Student: How can a small protein grip an exposed strand edge where oily side chains lie among lysines and arginines? The target is small ubiquitin-related modifier: MADQSQASCKTTGNNNTATGPAPASSSEYIKLRVVGQDSNEVHFRVKFGTSMGKLKKSYADRMGVDVGSLRFLFDGRRINDEDTPKTLEIEEDDIIEVYQEQVGGHFVQ

The starting minibinder is: PSIDELIELFKEMAEEYGADLIVIEDEDDDEFIVALSSKNGNLSKEQINELLNYILEELIRKKKEQQ

Backbone model:
């Protein structure tokens, strides 16, 4: 029994396929909650490979502020532009906290 | 209808529910960033999730039809 892996616990026969046509593209998306200091929540759906920089930009544009004026934290860690939900190990329904970046006319990278 | 027209329709629909819809289409891939927030707090988390999932799935489906 060479296939004792968890894969053998799934459908292995062509005729035994479960009849749920799961759209693979939407199953690649994860839901995040982005919470600002006003307690308003923005619910995002993004792919596991989506650049967090794109998410941060989208949120900042909605708020009408520069993305550099905001700090995004996950699990107490600052989120960088090159991070992704996959590299951050974000799970469904996780929360990203947003704070004002304290800058005095200079941008923090 | 085009993807852009569908997005505008969904934005109008979201506004009728008292929600703001954000959709960003990544030009490099068939990738969307879709977001919703309740403008007045009238929507529960479950209602937001259902609407968000519906919109995302329809956008993905439409994109595949155009390919």
């Amino acid at each position: 029994m060479a296939d004792q892996s968890q894969a053998s616990c799934k459908t292995t026969g062509n005729n035994n396929t479960a009849t749920g046509p799961a759209p693979a593209s939407s199953s690649e998306y994860i839901k995040l909650r982005v919470v600002g200091q006003d307690s308003n929540e923005v619910h995002f759906r993004v792919k596991f490979g989506t650049s967090m920089g794109k998410l941060k930009k989208s949120y900042a544009d909605r708020m009408g502020v520069d993305v550099g004026s905001l700090r995004f934290l996950f699990d107490g860690r600052r989120i960088n532009d090159e991070d992704t939900p996959k590299t951050l190990e974000i799970e469904e329904d996780d929360i990203i906290e947003v704070y004002q970046e304290q800058v005095g006319g200079h941008f923090v990278q | 209808p085009s993807i852009d027209e569908l997005i505008e329709l969904f934005k109008e629909m979201a506004e009728e529910y008292g929600a703001d819809l954000i959709v960003i289409e990544d030009e490099d891939d068939d990738e969307f960033i879709v977001a919703l927030s309740s403008k007045n707090g009238n929507l529960s988390k479950e209602q937001i999730n259902e609407l968000l999932n519906y919109i995302l799935e329809e956008l993905i489906r439409k994109k595949k039809e155009q390919q």

Tutor: It must make up for the water it displaces from that surface. All structures and outcomes here come from computation, with no affinity measured. Each round alters the reference, the best binder so far.

Student: Round 1 makes I22A, A35V, N53M and L56A. Binder Ile22 touches target Arg62, Ala35 meets target Phe44, and Asn53 and Leu56 reach target Arg45.

Tutor: By the model, this is less likely to bind. Ala22 only grazes target Arg62 and Ala56 loses target Tyr29, so reduced packing may be responsible.

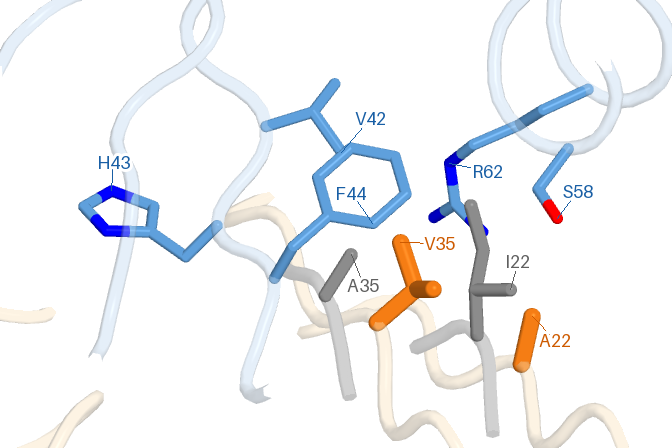
A35V and I22A near target Phe44 and Arg62, with old side chains gray, new ones orange and target residues blue. These views use one predicted model apiece and draw its polar contacts as dashes; a bond that most other predictions lack is treated as absent in the text.

Student: Round 2 tries I22E, D26I, E31D and S37L. Binder Asp26 pairs with target Lys54, while Glu31 and Ser37 hydrogen-bond to target Thr50 and Arg62 respectively.

Tutor: Binding is predicted to be less likely. Glu22 gains a salt bridge to target Arg62, but those polar links disappear, which probably outweighs it.

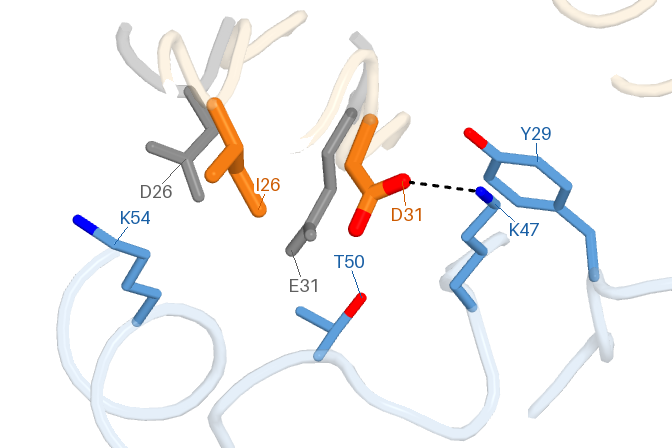
E31D and D26I near target Lys47, Thr50 and Lys54.

Student: Round 3 brings I33L, K45R, N49S and K64R. Binder Ile33 nestles among target Phe44, Val46, Thr50 and Lys54.

Tutor: The modelled chance of binding hardly moves. Leu33 keeps similar packing, and binder Arg45 pairs with target Glu41, without net benefit.

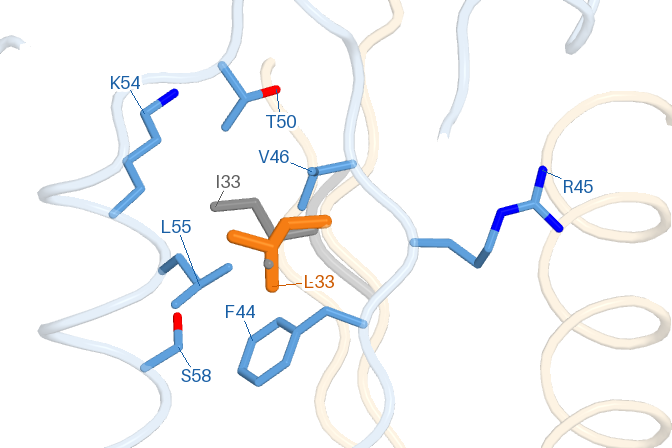
I33L among target Phe44, Val46, Lys54 and Leu55.

Student: What about I22E, L36N, N49E and L52Q in round 4? Binder Leu36 pairs backbones with target His43, which binder Leu52 also touches.

Tutor: The model finds binding less likely. The backbone bond survives and Glu49 pairs with target Lys31, but replacing leucines with polar residues may weaken the binder's own packing.

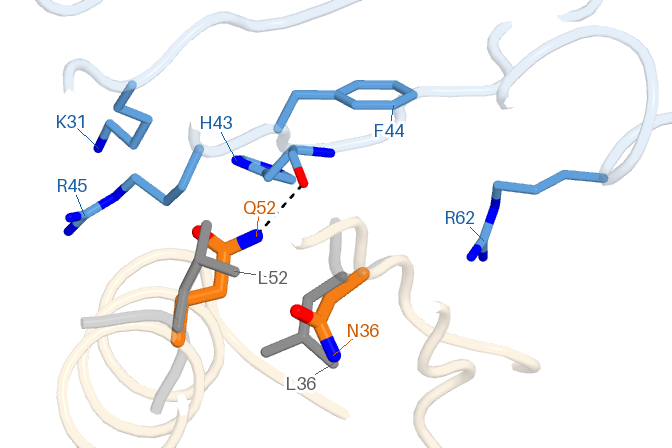
L52Q and L36N near target His43 and Arg45.

Student: Round 5 has I24F, L36F, I48V and N49Y. On the binder's second helix, Ile48 meets target His43 and Asn49 meets target Lys31.

Tutor: It is far less likely to bind, by the model. Those contacts persist, but binder Phe32 loses its backbone bond to target Tyr29. The bulky rings may displace the binder's strand.

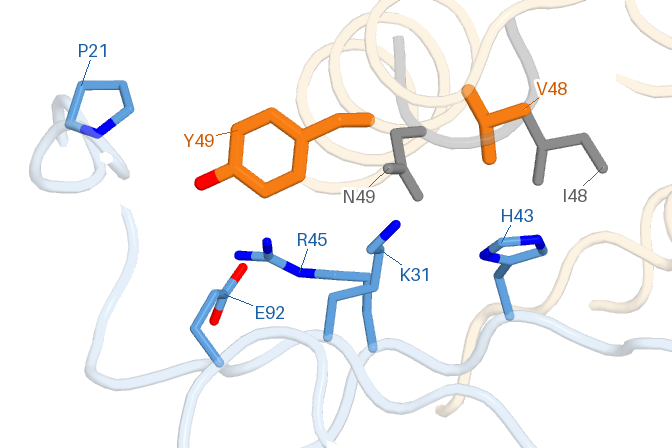
N49Y and I48V near target Lys31 and His43.

Student: Round 6 makes L9Y, D20E, I22Q and N49S. Binder Asp20 forms a salt bridge with target Arg62, and Leu9 has no lasting target contact.

Tutor: Predicted binding is about as likely as before. Glu20 preserves the bridge and Gln22 hydrogen-bonds to target Ser58, apparently an even trade.

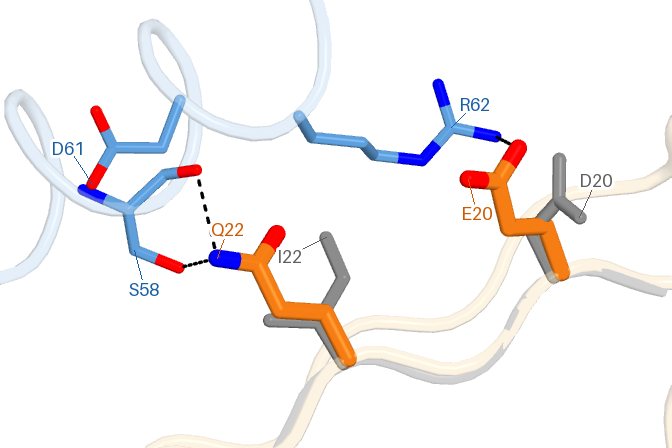
I22Q and D20E near target Ser58 and Arg62.

Student: Round 7 tries D20Y, I33L, V34D and I60H. Binder Val34 pairs backbones with target Arg45, and Ile60 rests against target Ser26 and Tyr29.

Tutor: The model makes binding far less likely. Tyr20 cannot form the salt bridge, and Leu33 loses target Phe44. Asp34 keeps its backbone bond, but aspartate suits strands poorly and may unsettle this one.

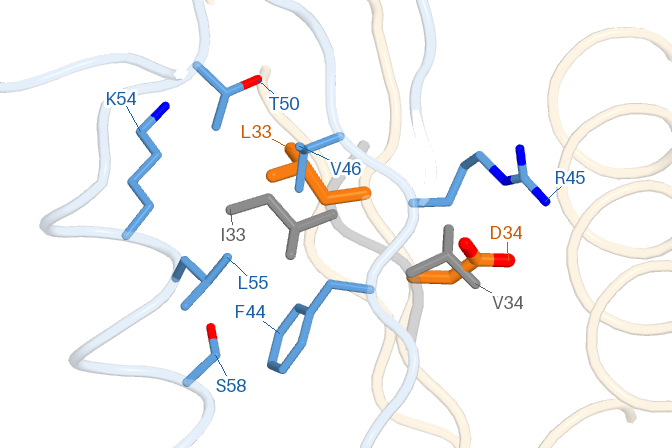
I33L and V34D near target Phe44, Arg45 and Val46.

Student: Round 8 brings I22D, D29E, V34I and K45R. Binder Ile22 leans on target Arg62, and Lys45 sits near the similarly charged target Arg33.

Tutor: This is more likely to bind, by the model, and becomes the reference. Asp22 pairs with target Arg62, and binder Arg45 with target Glu41. Charge matching plausibly helps, although no substitution is isolated and K45R also appears in the neutral round 3.

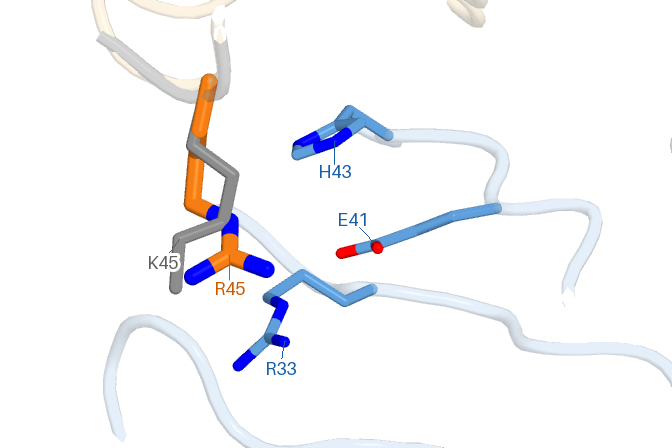
K45R near target Arg33, Glu41 and His43.

Student: Round 9 has I34V, I48L, L56F and R61E. Binder Ile48 touches target His43, and Leu56 touches target Ser26, Tyr29 and Arg45.

Tutor: Binding becomes less likely in the prediction. Phe56 misses target Ser26 and binder Arg45 leaves target His43, suggesting a poorer helix fit.

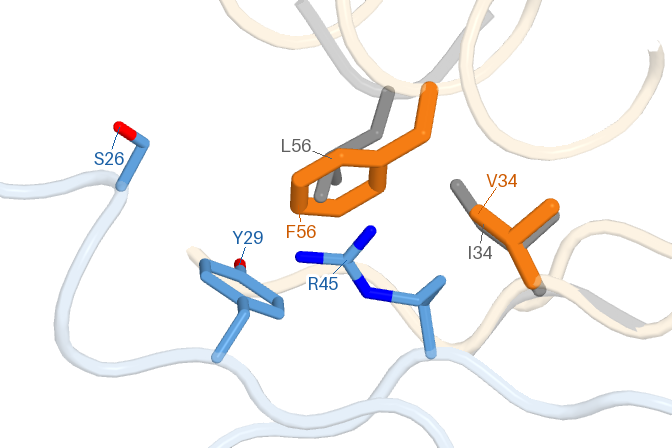
L56F and I34V near target Ser26, Tyr29 and Arg45.

Student: Round 10 makes I34V, I48V, L52G and K64R. Binder Leu52 lies against target Lys31, His43 and Arg45.

Tutor: The model rates it more likely to bind, so these substitutions carry forward. Gly52 makes little contact, but binder Asn49 now hydrogen-bonds to target Arg45. Removing bulk may allow that, even though glycine usually destabilizes helices.

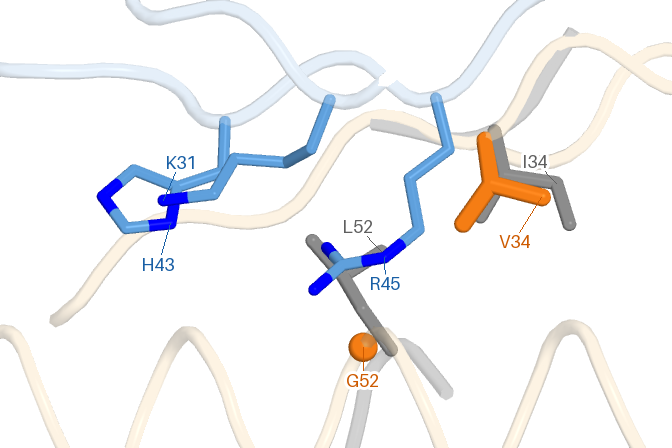
I34V and L52G near target Lys31, His43 and Arg45.

Student: What of D22E, I24K, D30E and I33V in round 11? Binder Asp22 pairs with target Arg62, and Ile33 spans target Phe44, Val46, Thr50 and Lys54.

Tutor: Binding is far less likely, the model says. Lys24 pairs with target Asp61, but Glu22 loses the bridge and Val33 no longer reaches target Thr50 or Lys54. Side-chain length probably matters at both positions.

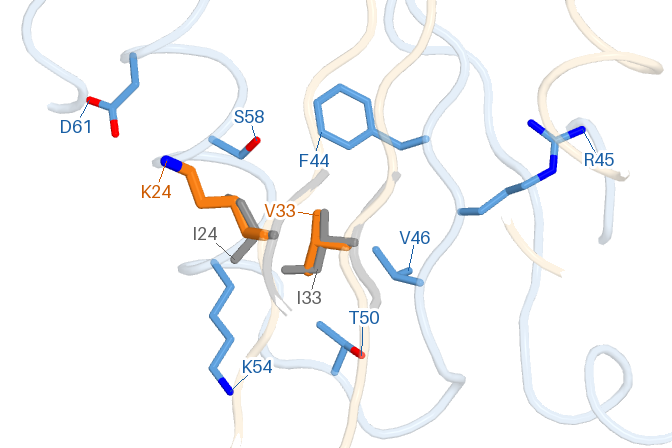
I33V and I24K near target Phe44, Val46 and Asp61.

Student: Round 12 tries D20T, V34I, A35L and G52L. Binder Ala35 touches target Phe44, while Gly52 skims target Arg45.

Tutor: This variant is predicted less likely to bind. Both leucines add contacts, yet binder Asn49 loses its bonds to target Arg45, perhaps through crowding.

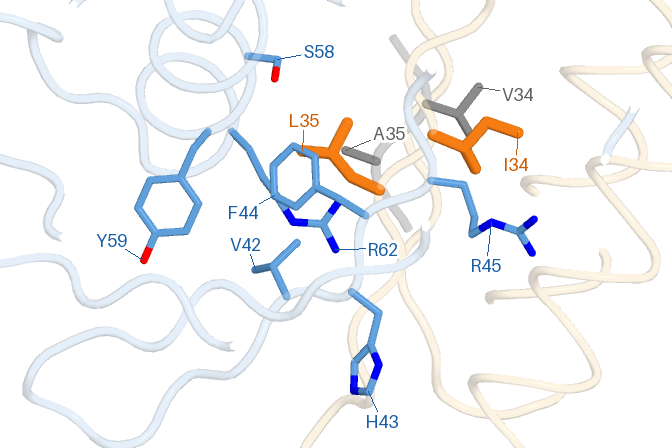
A35L and V34I near target Val42, Phe44 and Arg62.

Student: Round 13 has F32Q, I33W, V48R and N49Y. Binder Ile33 sits between the target's strand and helix, and Asn49 bonds to target Lys31 and Arg45.

Tutor: By the model, it is far less likely to bind. The binder cannot be placed reliably, so contacts offer no explanation. Tryptophan may simply be too large.

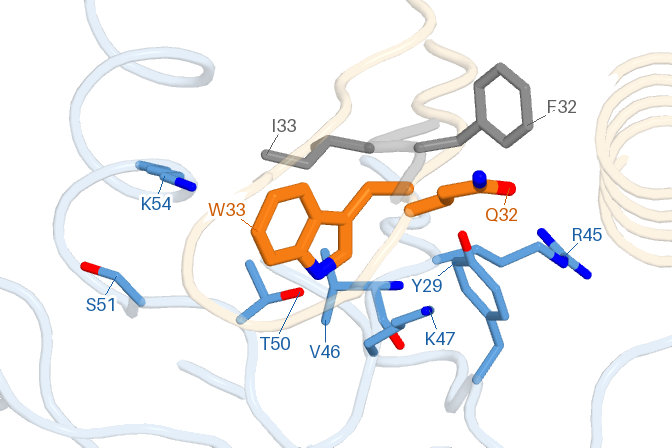
I33W and F32Q, overlaid on the reference pose, near target Tyr29, Val46 and Lys54.

Student: Round 14 brings I24L, E31R, A35L and E57I. Binder Glu31 hydrogen-bonds to target Thr50 and pairs with target Lys54.

Tutor: The predicted likelihood of binding falls sharply. Arg31 keeps the hydrogen bond but brings positive charge beside target Lys54. Repulsion may contribute, as may the bulk of Leu35.

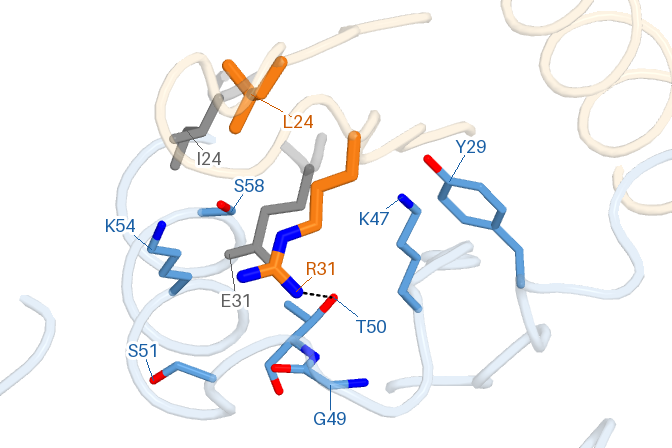
E31R and I24L near target Thr50, Lys54 and Ser58.

Student: Round 15 makes F32L, L36Q, E57T and R64N. Binder Phe32 and Leu36 make backbone bonds to target Tyr29 and His43 respectively.

Tutor: The model judges binding far less likely. Both bonds remain, so the contacts do not explain it. The binder's own core might suffer.

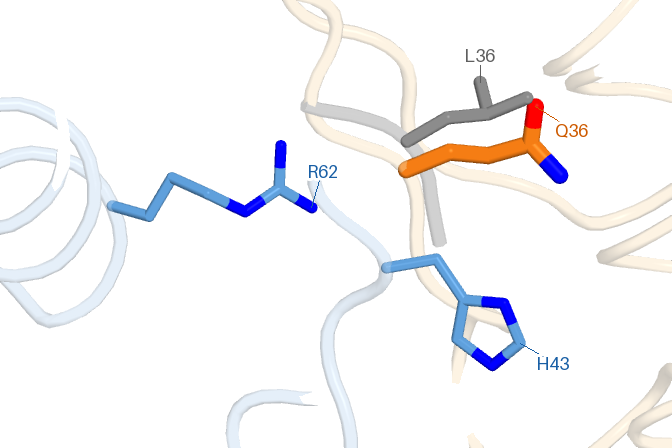
L36Q near target His43 and Arg62.

Student: Round 16 tries E31N, L36G, L56M and E57D. Binder Glu31 engages target Lys47, Thr50 and Lys54.

Tutor: It comes out far less likely to bind in the model. Asn31 retains only target Lys47, and binder Asp30 and Phe32 lose their backbone bonds. Lost charge and a flexible Gly36 could loosen the strand.

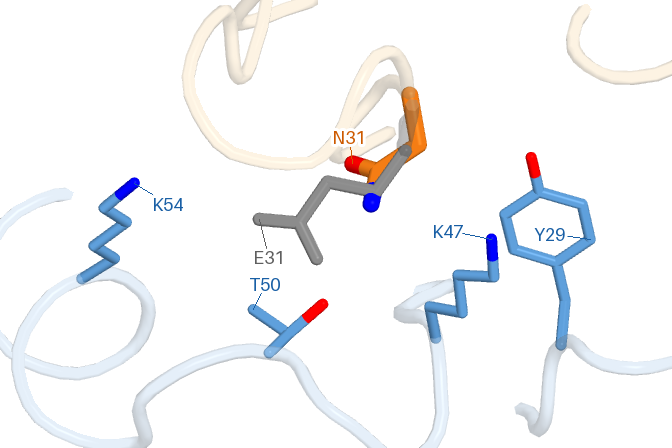
E31N near target Lys47, Thr50 and Lys54.

Student: Which design is best overall?

Tutor: The round 10 reference, which by the model is far more likely to bind than the start. It carries I22D, D29E, K45R, I48V, L52G and K64R: PSIDELIELFKEMAEEYGADLDVIEDEDEDEFIVALSSKNGNLSREQVNELGNYILEELIRKKREQQ

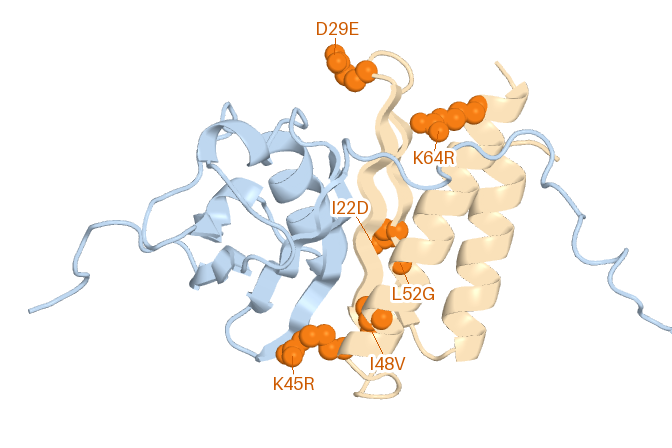
The final complex, with target pale blue, binder pale orange and side chains differing from the start as orange spheres.

Student: So what does this target want?

Tutor: The predictions favor a binder strand whose Val34 and Leu36 pair backbones with target Arg45 and His43. Binder position 33 suits a medium hydrophobic side chain against target Phe44 and Val46, and position 35 a small one. Around them, binder Asp22 pairs with target Arg62, Asp26 and Glu31 with target Lys54, and binder Arg45 with target Glu41. On the binder's helix, a tiny residue 52 appears to suit hydrogen bonding by Asn49, while Leu56 and Ile60 cover target Tyr29.

They disfavor enlarging Ala35, replacing Leu36 or Glu31, and putting valine or tryptophan at position 33. Since substitutions always come in groups, each preference remains an inference.